User: The target is a heme NO-binding domain-containing protein from Haliscomenobacter sp. What site does this 69-residue minibinder cover?

Target: MKGIIFTHFFEMVETEFGDETVEILIDSTETSTKGVYTSAGNYPPQDIFNLVTSLSQISQLPQAALYRHFGKYLFAGLYSNYSIFPPKALKNSFSFLDSLNDYIHSDVYKLYPDAELPHFSTQYRDEQKMVLVYQSNRRMSDLAFGLIEGCLAHFGEKASIEVEFLKEDGSEVLFTIKLNSGEN

Starting binder: MTREELLRAVLDLFEENLEGEISREELKEKVFRLVKEYFEENGDDDEEDIEEFLGRANIIFFFYLIFAD

In silico complex, binder last:
């Protein structure tokens, strides 16, 4: 997992919970680095699982809620800081999410053949509704939920997101996104 | 240079910026120049094609940052 994920996570914790919570997390959580991350570095994904577990215990919030909040925060942070060439042709969340599936299948697996990347497949799309299937061995569907929320917020759109586990272990999850009528 | 080799070279420049080796302005300049030269040499000089390629590269890098090992 890239170090920039962890730097954004600690930035979120500092902003939402305060500097003292960051210090508690570093001191109480078993990680590969003891809270020291560089943006370009590569670190074990277990570090984020351990950090979210500790934050859940400290904050008394469910891990699912923390992953969803982090996904939303992460989308906004990465898009604003690392969208050097914004995809101007993608004018709404459904177009963005649909292009993500296309780009992953056509380019990403050729460029990163050893990476265990999630799959997103569009099952249905119209102007008001989109159905996506998320598939991953890492079972980070709550983070994916938050990323979808972040995408919707980026385009100024409001929607309901329904979740169905197609496999009990969370390795395959169906998202149903329904845009609210009126101004999004 | 193939399209895949171009995309890899562009993503390498994004990584250099992430590492702090080049500035955001240097990144933009180097990437735009590299892509523009490729498309001119390969008969694709439409500005929309260049912008579409650049936007695609940015989304791929964004996805890689979130989900790569």
């Amino acid at each position: 997992m890239k170090g920039i994920i962890f730097t954004h996570f600690f930035e979120m914790v500092e902003t939402e919970f305060g500097d003292e919570t960051v210090e508690i997390l570093i001191d109480s959580t078993e990680t590969s680095t003891k809270g020291v991350y560089t943006s370009a570095g590569n670190y074990p994904p277990q570090d984020i699982f351990n950090l979210v577990t500790s934050l859940s215990q400290i904050s008394q919030l469910p891990q699912a809620a923390l992953y969803r909040h982090f996904g939303k925060y992460l989308f906004a942070g990465l898009y604003s800081n690392y969208s050097i060439f914004p995809p101007k042709a993608l004018k709404n969340s459904f177009s963005f999410l649909d292009s993500l599936n296309d780009y992953i299948h056509s380019d990403v697996y050729k460029l990163y053949p050893d990476a265990e990347l999630p799959h997103f497949s569009t099952q249905y799309r119209d102007e008001q509704k989109m159905v996506l299937v998320y598939q991953s061995n890492r079972r980070m569907s709550d983070l994916a939920f938050g990323l979808i929320e972040g995408c919707l917020a980026h385009f100024g759109e409001k929607a309901s997101i329904e979740v169905e586990f197609l496999k009990e272990d969370g390795s395959e999850v169906l998202f149903t996104i329904k845009l609210n009528s009126g101004e999004n | 240079m193939t399209r895949e080799e171009l995309l890899r070279a562009v993503l390498d420049l994004f990584e250099e910026n992430l590492e702090g080796e080049i500035s955001r302005e240097e990144l933009k300049e180097k990437v735009f120049r590299l892509v523009k030269e490729y498309f001119e040499e390969n008969g694709d000089d439409d500005e929309e094609d260049i912008e579409e390629f650049l936007g695609r590269a940015n989304i791929i890098f964004f996805f890689y940052l979130i989900f790569a090992d």

Model: A largely hydrophobic surface, including target Leu78, Tyr82, Phe85, Phe96 and Leu147, bordered by charged residues such as Lys2 and Asp107. The binder's third helix supplies much of the packing. All structures and binding outcomes here come from computation, not measurement.

User: With the starting design as the current lead, does Arg24Ser/Leu65Tyr undermine binding?

Model: Yes, it is predicted to. In helix 2, Ser24 loses arginine's hydrogen bond to the target's Asn81 backbone and its contact with Ile84. In helix 3, Tyr65 rests against target Lys2 and Ile4, which leucine only grazes. The added packing may not repay the loss, though neither mutation is tested alone.

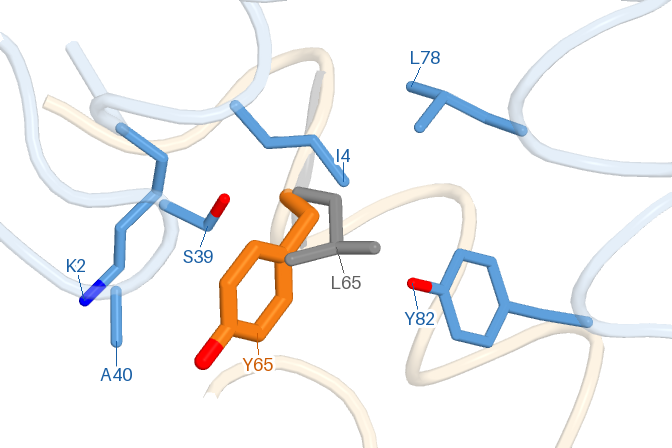
Leu65Tyr near target Lys2 and Ile4, with the old side chain gray, the new one orange and target residues blue. Each close-up shows one of several predicted models, with close polar atoms joined by dashes; the text follows the consensus of the predictions, so the two can differ.

User: Any binding penalty from Lys28Arg?

Model: None predicted, and no bonus either. Both helix 2 side chains lie against target Ile84 and Phe85. Arginine adds a hydrogen bond to the Ile84 backbone without evident benefit, so Lys28 stays.

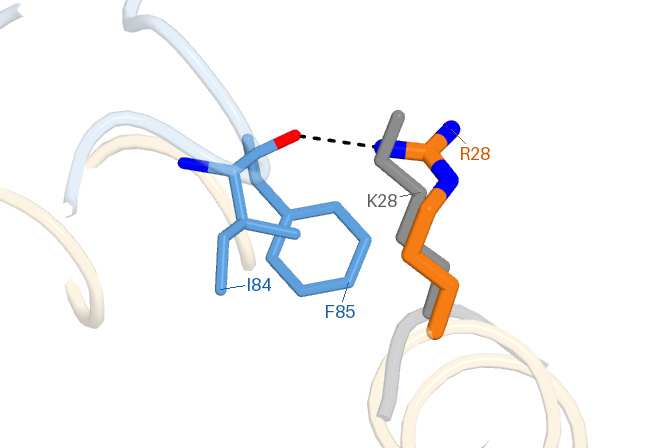
Lys28Arg beside target Ile84 and Phe85.

User: Is Phe14Val/Leu54Asn better, worse or the same as the current lead?

Model: Far worse, by prediction. In helix 1, Val14 gives up phenylalanine's contact with target Phe85 and only brushes Ile84. In helix 3, Asn54 still meets Phe85, but with a polar amide. Both mutations plausibly erode the hydrophobic cradle around that ring.

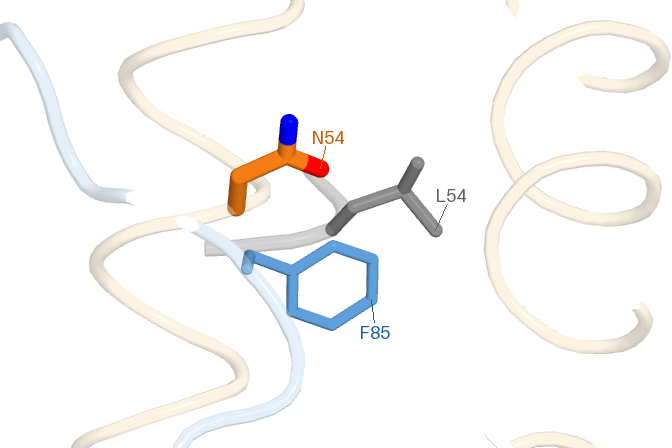
Leu54Asn beside target Phe85.

User: Is Ile66Val enhancing, neutral or detrimental for affinity?

Model: Neutral in the model, so Ile66 stays. Near the end of helix 3, the smaller valine keeps target Leu147 but loses Leu74 and Leu78. Those contacts appear dispensable, or are offset by packing gained elsewhere.

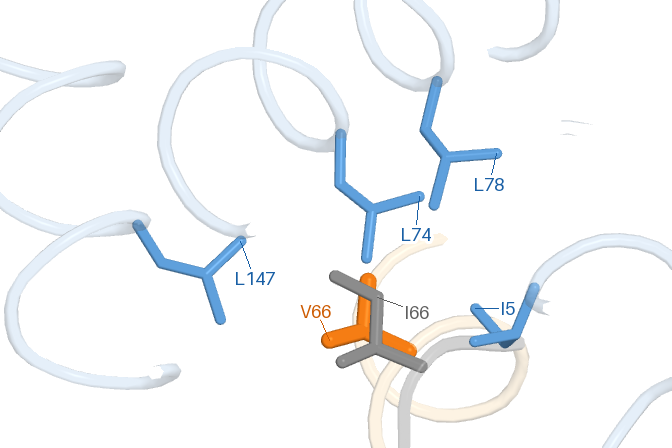
Ile66Val among target Leu74, Leu78 and Leu147.

User: Does Leu11Tyr/Arg56Ser undermine what the current lead does well?

Model: Yes, predicted binding weakens. Arg56, in helix 3, forms salt bridges with target Asp102 and Asp107, hydrogen-bonds to Ser106 and leans on Tyr103. Short, uncharged serine does none of this. In helix 1, position 11 trades target Tyr112 for Leu111. Losing the arginine is the likelier cause, but this round cannot separate the two.

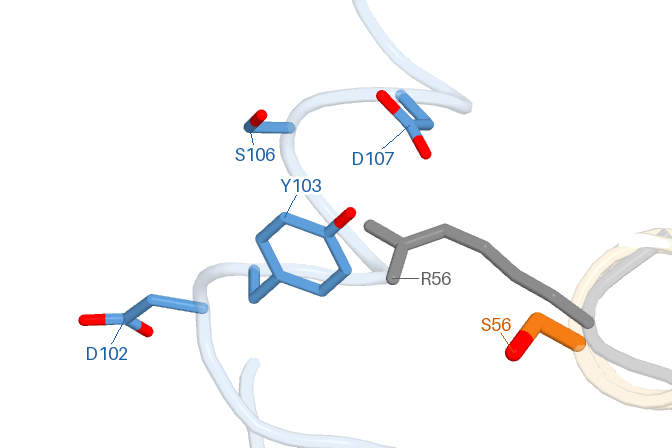
Arg56Ser facing target Asp102, Tyr103, Ser106 and Asp107.

User: Any penalty from Gly55Phe/Phe67Pro?

Model: Yes, a predicted penalty. Phe55 gains packing against target Pro87, Leu90, Phe96 and Ser99, where glycine offers almost nothing. Position 67, however, leaves target Pro118, Phe120 and Leu147 for Met1, Ile5 and Leu143. Proline may also distort the end of helix 3, masking any benefit from Phe55.

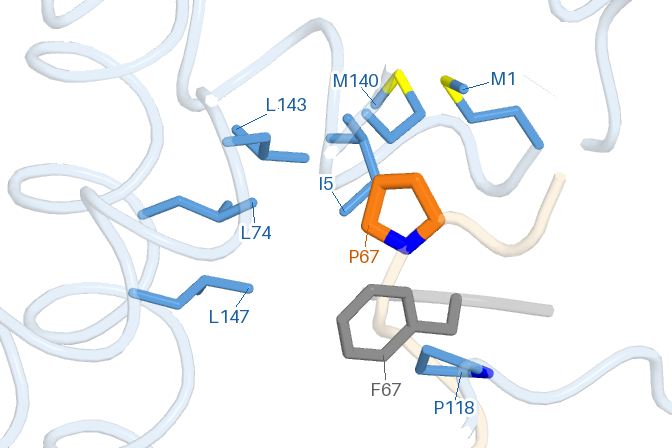
Phe67Pro with target Met1, Ile5, Pro118, Leu143 and Leu147.

User: Is Phe62Leu better, worse or the same for binding?

Model: Better, the prediction says, and it becomes the current lead. This helix 3 position keeps target Leu78 and Tyr79 and adds Tyr82. A smaller, branched hydrophobic side chain may fit among them more comfortably than a rigid ring.

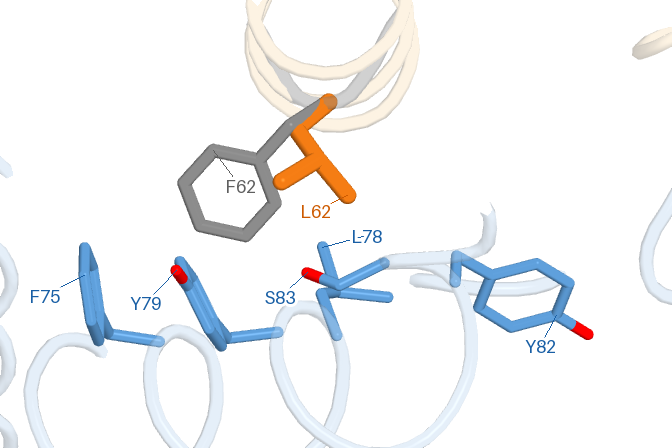
Phe62Leu among target Leu78, Tyr79 and Tyr82.

User: How would you classify the effect of Asn58Leu?

Model: Detrimental to computed affinity. From helix 3, Asn58 hydrogen-bonds to the target backbone at Tyr82, Ile84 and Phe85. Leucine touches target Tyr79, Tyr82, Ser83 and Pro87, but its side chain cannot make those bonds, probably leaving polar backbone groups unsatisfied.

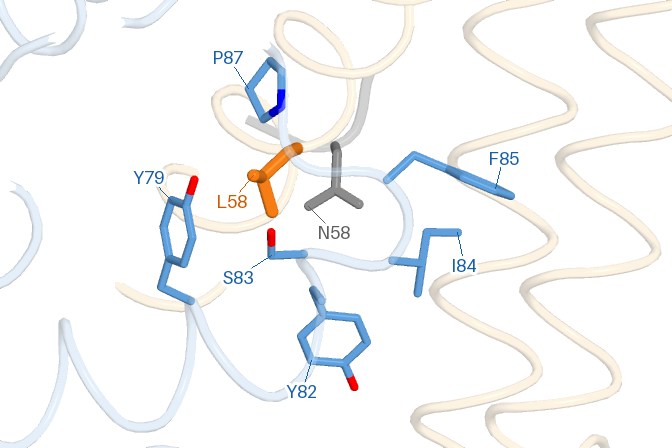
Asn58Leu beside target Tyr82, Ser83, Ile84 and Phe85.

User: Does Leu54Phe undermine the current lead?

Model: Yes, with a large predicted loss. Leucine sits against target Phe85, whereas phenylalanine finds no lasting target contact. Binder Phe14 and Lys28 lose Phe85 too, suggesting that the extra bulk disrupts the whole cradle.

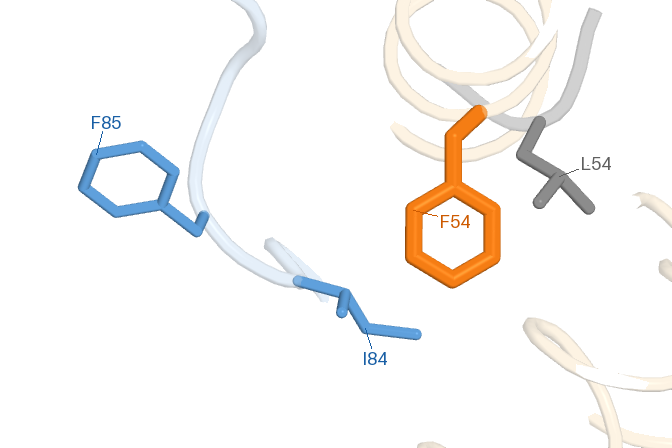
Leu54Phe near target Ile84 and Phe85.

User: Does Ile59Leu carry a binding penalty?

Model: Neither a penalty nor a bonus is expected, so Ile59 stays. This helix 3 position keeps target Phe96 and exchanges Pro87 and Tyr103 for Leu90 and Ile104, apparently an even hydrophobic trade.

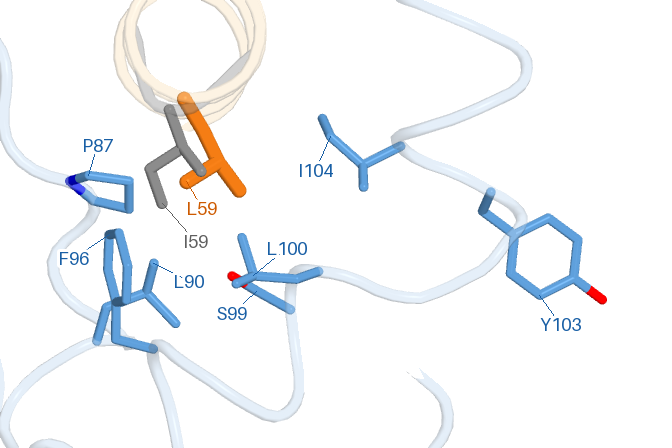
Ile59Leu among target Pro87, Leu90, Phe96, Tyr103 and Ile104.

User: How does Leu11Pro/Leu62Met compare with the current lead?

Model: It is modelled as worse. Met62 retains target Tyr79 and Tyr82 but loses Leu78. Pro11 keeps target Leu111 and adds Tyr112, yet proline inside helix 1 could disturb its backbone. Either mutation may be responsible.

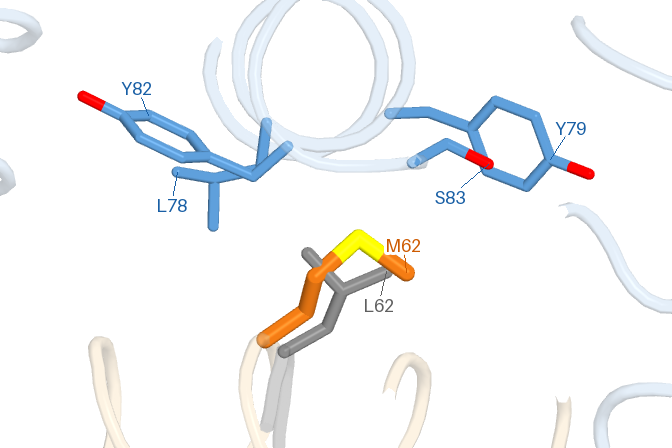
Leu62Met beside target Leu78, Tyr79 and Tyr82.

User: Is Arg3Lys/Ile59Leu enhancing, neutral or detrimental?

Model: Neutral for predicted affinity, and neither is kept. Leu59 repeats its earlier trade, while Lys3, in helix 1, loses arginine's salt bridge to target Asp107. Since Ile59Leu alone is also neutral, that bridge seems to contribute little.

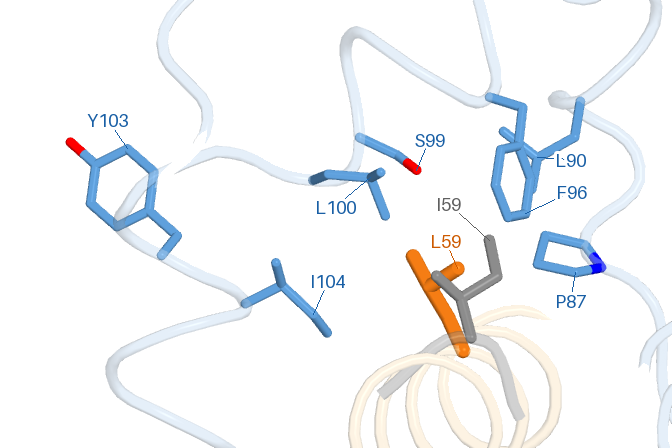
Ile59Leu with target Leu90, Phe96 and Ile104.

User: Does Leu62Val undermine binding?

Model: Yes, according to the model. Valine keeps target Leu78 and Tyr79 but misses Tyr82, and binder Asn58 loses its hydrogen bond to the target's Ile84 backbone. Valine is probably too short, so leucine's advantage over phenylalanine looks like a matter of fit as well as size.

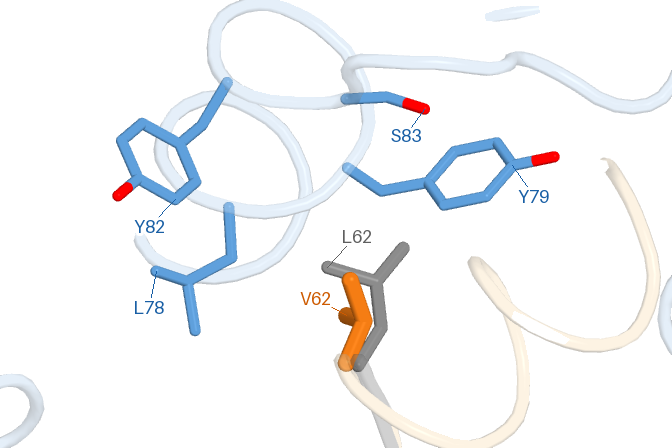
Leu62Val beside target Leu78, Tyr79 and Tyr82.

User: Any binding penalty from Leu18Arg/Ala68Phe?

Model: None; it's a predicted bonus, and both join Leu62 in the current lead. In the binder's tail, alanine scarcely reaches the target, while Phe68 nestles against target Val108, Tyr112 and Leu117. In helix 1, Leu18 touches target Ser39, Ala40 and Tyr82. Arg18 keeps Tyr82, adds Ile4 and hydrogen-bonds to the Ser39 backbone, though it brings positive charge near target Lys2, whose salt bridge with binder Glu15 disappears. The new packing and hydrogen bond may outweigh that cost, but neither mutation can be credited alone.

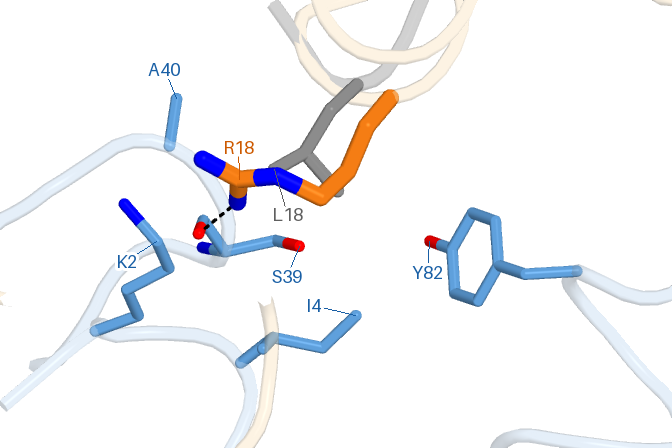
Leu18Arg near target Lys2, Ile4, Ser39 and Tyr82.

User: Is Phe14Leu/Arg18Ala better, worse or the same?

Model: About the same in predicted binding, so the current lead stands. Leu14 preserves contact with target Ile84 and Phe85. Ala18 holds only target Tyr82, but the like-charge pairing goes and binder Glu15 regains its salt bridge with target Lys2. This hints that Arg18 is replaceable, although Leu14 could be compensating.

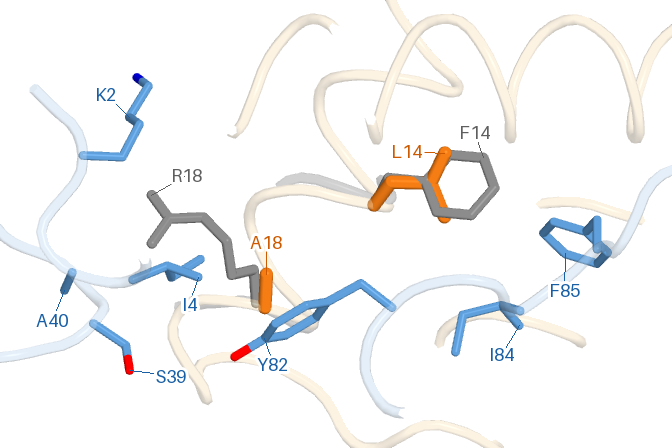
Phe14Leu/Arg18Ala with target Lys2, Tyr82, Ile84 and Phe85.

User: Which design comes out best overall?

Model: The one carrying Leu18Arg/Phe62Leu/Ala68Phe. It is predicted to bind better than the start, with a confidently modelled interface.

Final binder: MTREELLRAVLDLFEENREGEISREELKEKVFRLVKEYFEENGDDDEEDIEEFLGRANIIFLFYLIFFD

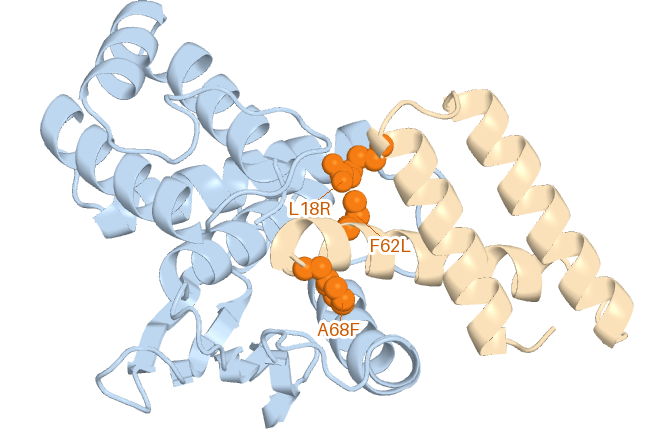
The final complex, with the target pale blue, the binder pale orange and side chains that differ from the start as orange spheres.

User: What does this target want from a binder?

Model: The predictions favor well-fitted hydrophobic packing along helix 3, supported by specific polar contacts. Single mutations make the clearest case: binder Leu54 against target Phe85, binder Asn58 bonding to the neighboring target backbone, and binder Leu62 among target Leu78, Tyr79 and Tyr82.

Paired mutations suggest, less firmly, keeping binder Arg24 for its backbone hydrogen bond, Arg56 for the target's acidic patch, a sizable hydrophobic residue at 14, and phenylalanines at 67 and 68. Binder positions 3, 28, 59 and 66 tolerate the conservative swaps tried.

The predictions disfavor an aromatic ring at 54, leucine in place of the amide at 58, and valine or phenylalanine at 62. Both rounds that put proline into a helix also fare worse, though each includes another mutation.